# Mutating a minibinder against a Parazoarcus antitoxin protein

The target was the antitoxin Xre/MbcA/ParS-like toxin-binding domain-containing protein from Parazoarcus communis.

Target sequence: MCLRDTAAMKLTRRRAMDCETLPDFSRLSEDERASYIDELAHDVWSDSDAAVQYLTTPSKHFGGVSPVDISRSSDGASKVCIQLFRLYYGIFQ

Starting binder sequence: SSEDDEEELLRMLRINKERVMEIIKEMGPSDDVVREVREYLEDAIKELIGSGMSPEEAREEFHKLILDVLLKILLDDEG

Modelled complex:
Amino acid sequence: MCLRDTAAMKLTRRRAMDCETLPDFSRLSEDERASYIDELAHDVWSDSDAAVQYLTTPSKHFGGVSPVDISRSSDGASKVCIQLFRLYYGIFQ
Amino acid sequence: SSEDDEEELLRMLRINKERVMEIIKEMGPSDDVVREVREYLEDAIKELIGSGMSPEEAREEFHKLILDVLLKILLDDEG
Repeated sequence: MCLRDTAAMKLTRRRAMDCETLPDFSRLSEDERASYIDELAHDVWSDSDAAVQYLTTPSKHFGGVSPVDISRSSDGASKVCIQLFRLYYGIFQ
Repeated sequence: SSEDDEEELLRMLRINKERVMEIIKEMGPSDDVVREVREYLEDAIKELIGSGMSPEEAREEFHKLILDVLLKILLDDEG
């Protein structure tokens, strides 16, 4: 549970993609969810401008809400995380 | 041999392309968009094969291109 362990997050600065499992977002604050999703998006798109575009653009997949906005809730953060894992791991094997 | 390496690279890039196309179809773009993207990716594969870069470099470039395409599809989905 590398992303739920604040000390491990500080020490390693591991990429969110290295964990490969969904965190328990219900145990995180809104700020922690936002930070996790931000790191994950930047792992997927190495270009920071692309990651920001993804995070801030409303999407029909999320009912017209941007990934950053929907990730305020635990369920929303889970949906964003699943999409990012799919985009990254579902193609490149 | 270099011919076997090129054939293997071509096969791998086409596998990646087909996986991307399945994900794109699920996103719900029009048939015209799906066709245009498939042609774009196939042309990119041919360009990478002919570029003279190493198989590893070609694969990395194709992966970057795929991610850019996916972002553009996602951005166009906003309505």

All structures and binding outcomes here came from computation, not from measurement.

## Trial 1: Asn16 to Phe

At first look, mutating binder asparagine 16 to phenylalanine seemed neutral for predicted binding. Asn16, on helix 1, had hydrogen-bonded to the backbone of target Ile91. The ring could not replace that bond and found no lasting partner, although binder Glu78 gained contact with target Pro58 and Ser59. The starting design remained the baseline.

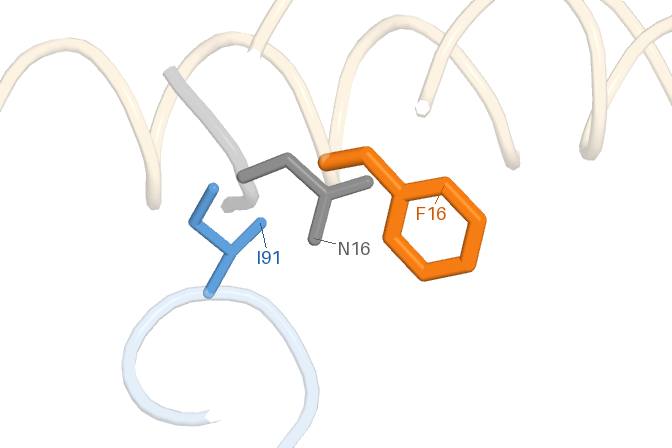
Asparagine 16 to phenylalanine near target Ile91, with the old side chain gray, the new one orange and the target blue. Throughout, dashed lines are the polar contacts of just the one model drawn; some don't hold up in repeat predictions, and the text doesn't count them.

## Trial 2: Asp77 to Val, Glu78 to Asn

Changing aspartate 77 to valine and glutamate 78 to asparagine appeared inconsequential for modelled binding. In the binder's terminal loop, Val77 lost the aspartate's hydrogen bonds to the backbone of target Lys60 and His61. Position 78 traded target Thr57 for Pro58, Ser59 and a bond to the Lys60 backbone, perhaps compensating. Neither mutation was kept.

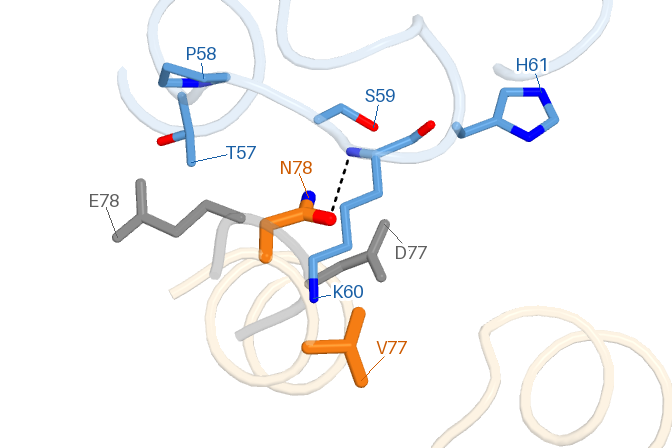
Aspartate 77 to valine and glutamate 78 to asparagine beside target Thr57 through His61.

## Trial 3: Asp77 to Val

With aspartate 77 to valine introduced alone, predicted affinity held steady. Valine made no persistent contact, while binder Glu78 hydrogen-bonded to target Ser59 and binder Ile23 met target Gly90. The aspartate's bonds therefore seemed dispensable or easily replaced. The baseline stood.

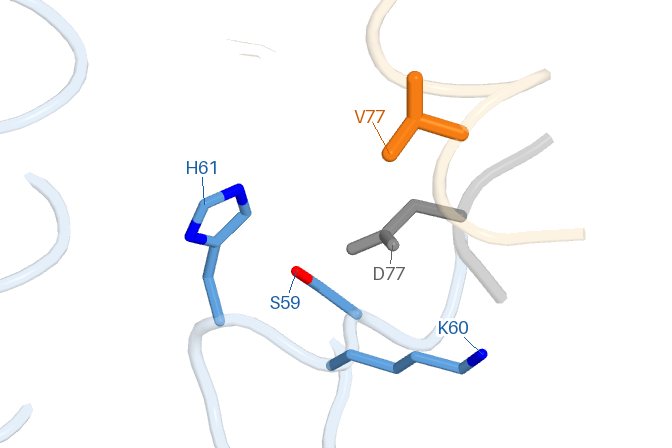
Aspartate 77 to valine near target Ser59, Lys60 and His61.

## Trial 4: Met27 to Pro, Leu70 to Ile, Leu71 to Tyr

For the variant combining methionine 27 to proline, leucine 70 to isoleucine and leucine 71 to tyrosine, predicted binding deteriorated sharply. On helix 3, binder Leu70 had rested against target Leu87, and Leu71 against target Trp45, Ala50 and Tyr54. The variant could not be placed reliably and was dropped. Proline may have distorted helix 1, or the other side chains may have fitted poorly.

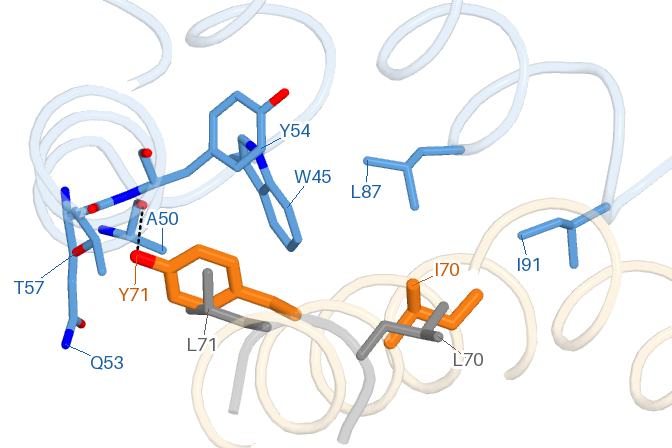
Leucine 70 to isoleucine and leucine 71 to tyrosine near target Trp45, Ala50, Tyr54 and Leu87.

## Trial 5: Ile66 to Phe, Leu74 to Arg

The binder with isoleucine 66 to phenylalanine and leucine 74 to arginine was predicted to underperform the baseline. On helix 3, Ile66 had contacted target Ile91 and Phe92, and Leu74 target Tyr54. Extra bulk or charge may have disturbed these greasy contacts, but the new binding geometry was too uncertain to tell. Both mutations were discarded.

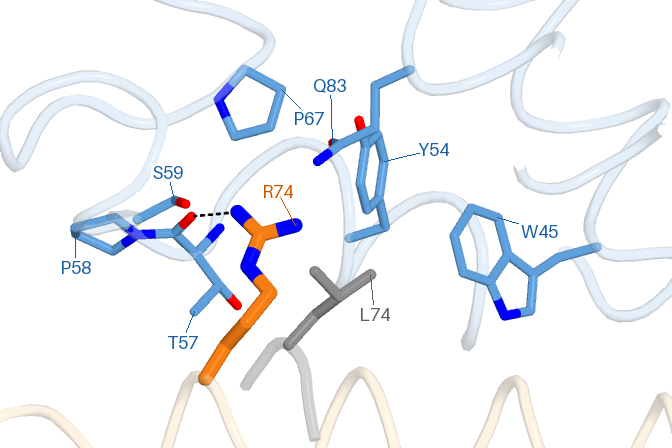
Leucine 74 to arginine near target Trp45, Tyr54 and Thr57.

## Trial 6: Leu67 to Met

On a first reading, leucine 67 to methionine seemed to help predicted binding greatly. Leu67, on helix 3, had contacted target Val44 and Phe92 and made a backbone hydrogen bond to Trp45. Methionine instead lay against Trp45, and binder Met27 gained contact with target His61. The flexible, unbranched side chain plausibly fitted the broad tryptophan ring better. This became the baseline.

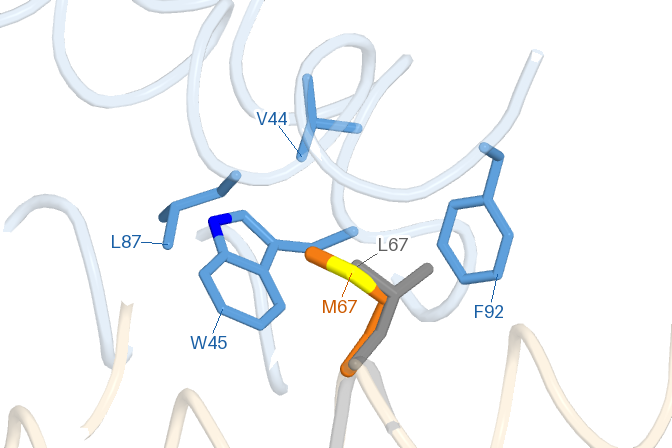
Leucine 67 to methionine among target Val44, Trp45, Leu87 and Phe92.

## Trial 7: Arg19 to Phe, Leu74 to Lys, Glu78 to Leu

Together, arginine 19 to phenylalanine, leucine 74 to lysine and glutamate 78 to leucine appeared highly detrimental to modelled binding. Binder Arg19 had leaned on target Ile91, and Leu74 on target Trp45 and Tyr54, while Glu78 only grazed target Lys60. No dependable arrangement emerged, and the set was rejected. A positive charge at 74 had again accompanied a loss, though never in isolation.

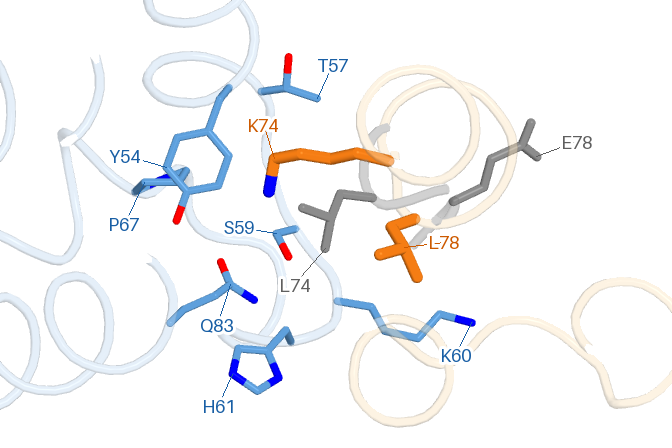
Leucine 74 to lysine and glutamate 78 to leucine near target Tyr54, Thr57 and Lys60.

## Trial 8: Met27 to Leu

With methionine 27 to leucine introduced, computed affinity rose. Both side chains contacted target His61. Elsewhere on helix 1, binder Arg19 and Ile23 gained contact with target Gly90, while Asn16 lost its bond to target Ile91. Leucine may have helped seat the helix, and it was carried forward.

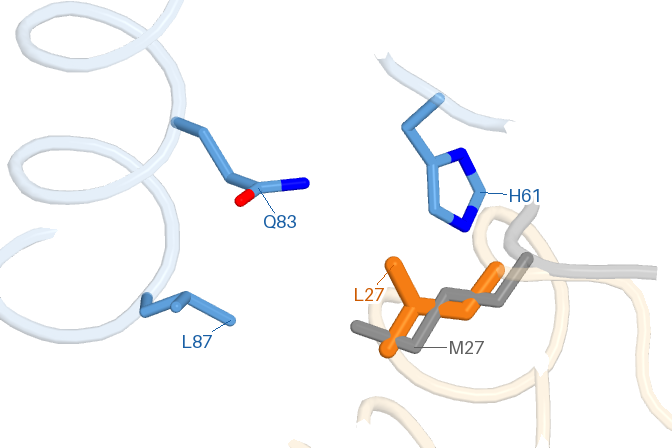
Methionine 27 to leucine near target His61, Gln83 and Leu87.

## Trial 9: Leu27 to Ala, Leu75 to Ala, Asp77 to Pro

For the variant with leucine 27 to alanine, leucine 75 to alanine and aspartate 77 to proline, binding was expected to deteriorate. Ala27 no longer reached target His61, Ala75 kept target Thr57 but lost Gln53, and Pro77 only brushed target Lys60. Reduced packing plausibly outweighed gains elsewhere, including the restored bond from binder Asn16 to target Ile91. The baseline was retained.

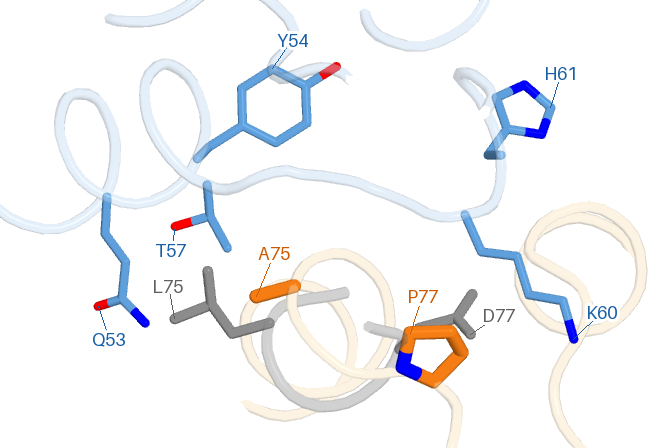
Leucine 75 to alanine and aspartate 77 to proline near target Gln53, Thr57 and Lys60.

## Trial 10: Leu27 to Ile, Leu71 to Ile

The binder with leucine 27 to isoleucine and leucine 71 to isoleucine fell far short of the baseline in predicted binding. Ile71 still met target Trp45, Ala50 and Tyr54, but Ile27 lost target His61, and binder Arg19 and Ile23 lost target Gly90. Isoleucine branches closer to the backbone and favors helices less than leucine, which could have mattered at either site. Neither mutation was kept.

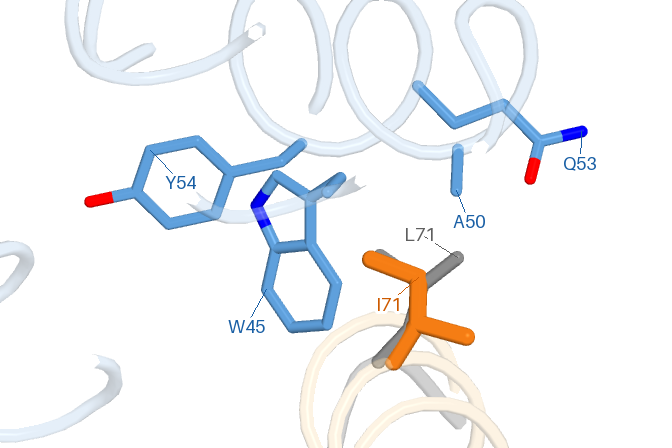
Leucine 71 to isoleucine against target Trp45, Ala50, Gln53 and Tyr54.

## Trial 11: Glu78 to Asn

At a glance, glutamate 78 to asparagine seemed neutral for computed binding. This loop position exchanged a faint contact with target Pro58 for another with Lys60, suggesting that its charge mattered little. The baseline did not change.

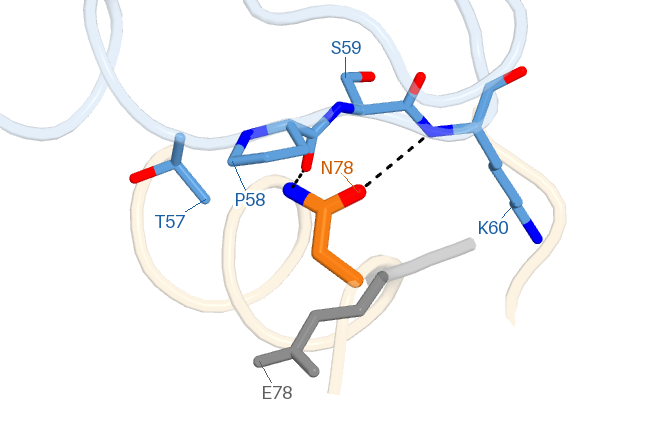
Glutamate 78 to asparagine beside target Thr57 through Lys60.

## Trial 12: Arg19 to Tyr, Ile23 to Arg, Glu26 to Gln

Combining arginine 19 to tyrosine, isoleucine 23 to arginine and glutamate 26 to glutamine appeared severely detrimental to predicted binding. Binder Ile23 had nestled among target Arg86, Leu87, Gly90 and Ile91, whereas arginine only hydrogen-bonded to the Arg86 backbone. Neutral Gln26 lost the salt bridge to target Arg86, and Tyr19 merely skimmed target Gly90 and Gln93. Helix 1 thus gave up both packing and charge pairing, and either could have explained the drop. The set was discarded.

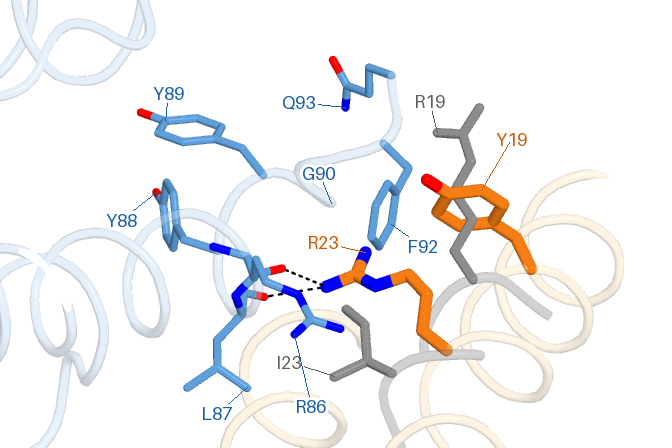
Arginine 19 to tyrosine and isoleucine 23 to arginine near target Arg86, Leu87, Gly90 and Gln93.

## Trial 13: Leu71 to Tyr

With leucine 71 to tyrosine introduced alone, modelled affinity fell steeply. Tyrosine kept target Ala50 but lost Trp45 and Tyr54. The binder shifted, separating its Leu27 from target His61 and its Leu75 from target Thr57. The large, polar-tipped ring probably could not fit where leucine had, and new hydrogen bonds elsewhere did not make up for it. Leu71 stayed.

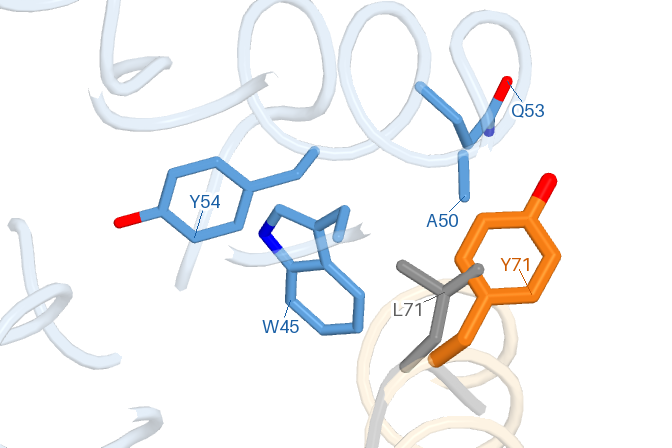
Leucine 71 to tyrosine near target Trp45, Ala50, Gln53 and Tyr54.

## Trial 14: Asn16 to Phe, Val20 to Ala

For the variant with asparagine 16 to phenylalanine and valine 20 to alanine, predicted binding improved. In the baseline, binder Asn16 contacted target Phe92. Phe16 reached both target Ile91 and Phe92, while Ala20 preserved valine's contact with Ile91. A smaller neighbor one helical turn away may have made room for the ring, which had been neutral in trial 1, although the baseline had also changed since then. Both mutations were carried forward.

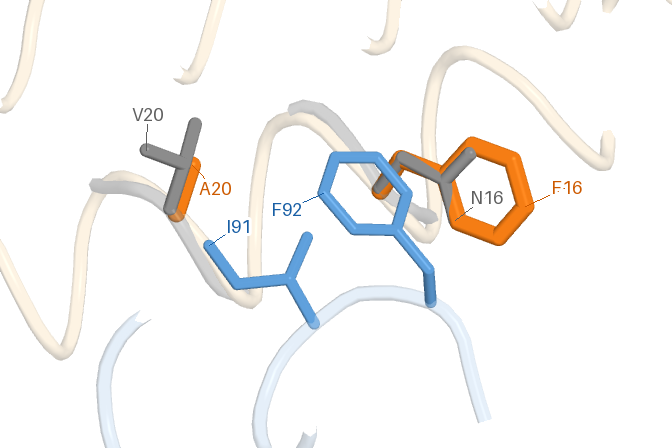
Asparagine 16 to phenylalanine and valine 20 to alanine beside target Ile91 and Phe92.

## Trial 15: Arg19 to Met, Leu75 to Val

The binder with arginine 19 to methionine and leucine 75 to valine underperformed the baseline in computed binding. Met19 still touched target Ile91 but lacked arginine's hydrogen bonds to the Ile91 and Gln93 backbone. Binder Phe16 also lost target Ile91, and Ile23 lost target Leu87. Because Val75 retained target Gln53 and Thr57, position 19 was the likelier, though unproven, cause. The pair was rejected.

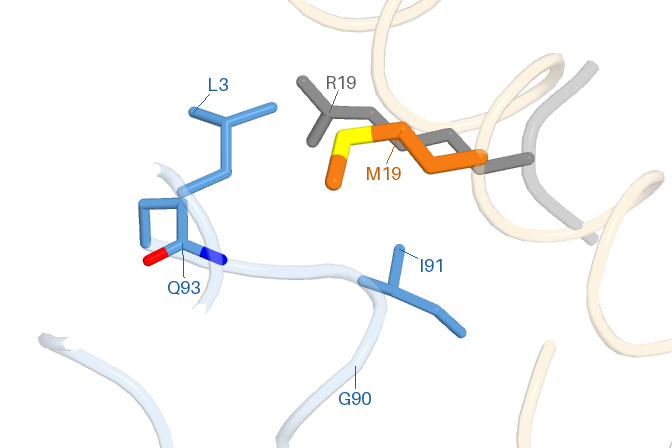
Arginine 19 to methionine near target Gly90, Ile91 and Gln93.

## Trial 16: Pro29 to Ala, His63 to Lys, Ile66 to Val

On a quick pass, proline 29 to alanine, histidine 63 to lysine and isoleucine 66 to valine seemed to help predicted binding. Loop position 29 had no stable target partner before or after. On helix 3, Lys63 and Val66 maintained contact with target Phe92, though the shorter valine lost Ile91. Target Ser46 gained hydrogen bonds with binder Asp68 and, through the backbone, Lys64. The helix may have settled more favorably, but no single mutation could be credited. All three entered the baseline.

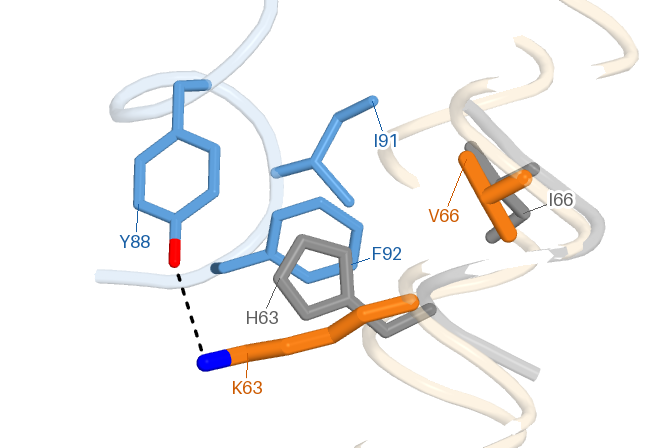
Histidine 63 to lysine and isoleucine 66 to valine near target Tyr88, Ile91 and Phe92.

## Trial 17: Glu22 to Val, Glu78 to Asn

Mutating glutamate 22 to valine and glutamate 78 to asparagine appeared inconsequential for modelled binding. Neither glutamate had engaged the target consistently. Val22, on helix 1, grazed target Arg86, and Asn78 bonded to the backbone of target Pro58, Ser59 and Lys60, while binder Lys64 lost its bond to target Ser46. The loop's new bonds may simply have replaced bonds to water. Neither mutation was kept.

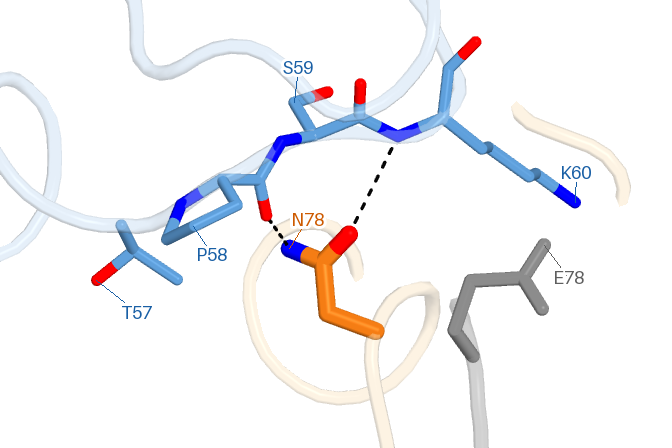
Glutamate 78 to asparagine alongside target Thr57, Pro58, Ser59 and Lys60.

## The final design

The best design came from trial 16. It carried Phe16, Ala20, Leu27, Ala29, Lys63, Val66 and Met67, had a confidently modelled interface, and was predicted to bind far better than the start.

Final binder sequence: SSEDDEEELLRMLRIFKERAMEIIKELGASDDVVREVREYLEDAIKELIGSGMSPEEAREEFKKLVMDVLLKILLDDEG

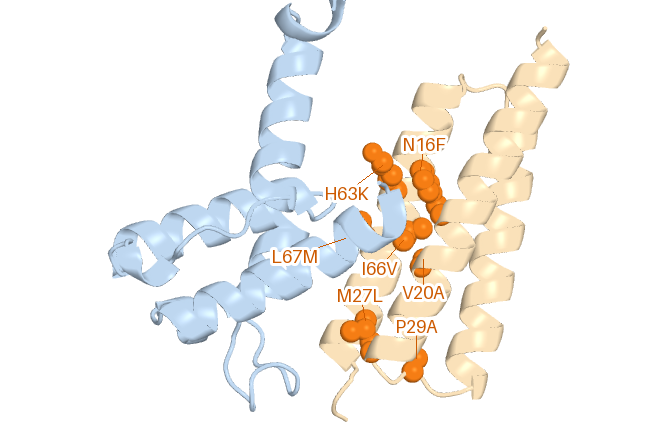
The final complex, with the target pale blue, the binder pale orange and side chains that differ from the start as orange spheres.

## What the predictions favored

On binder helix 3, the predictions favored nonpolar side chains shaped to fit around target Trp45 and Tyr54. Methionine at 67 gave the clearest single gain, alongside leucines at 70, 71, 74 and 75. Binder Lys63 and Val66 covered target Phe92, and Asp68 supplied a hydrogen bond to target Ser46.

On helix 1, they favored Phe16 paired with a small Ala20 at target Ile91 and Phe92, hydrophobic Ile23, and leucine at 27, although that residue was not among the final design's main contacts. Binder Arg19 donated hydrogen bonds to the target backbone, and acidic Glu26 paired with target Arg86.

The clearest thing to avoid was tyrosine at binder position 71. Combined mutations also cautioned against positive charge at 74, proline, alanine or isoleucine at 27, shorter side chains at 75, and replacing Arg19, Ile23 or Glu26. Mutations confined to loop positions 77 and 78 left predicted binding about the same.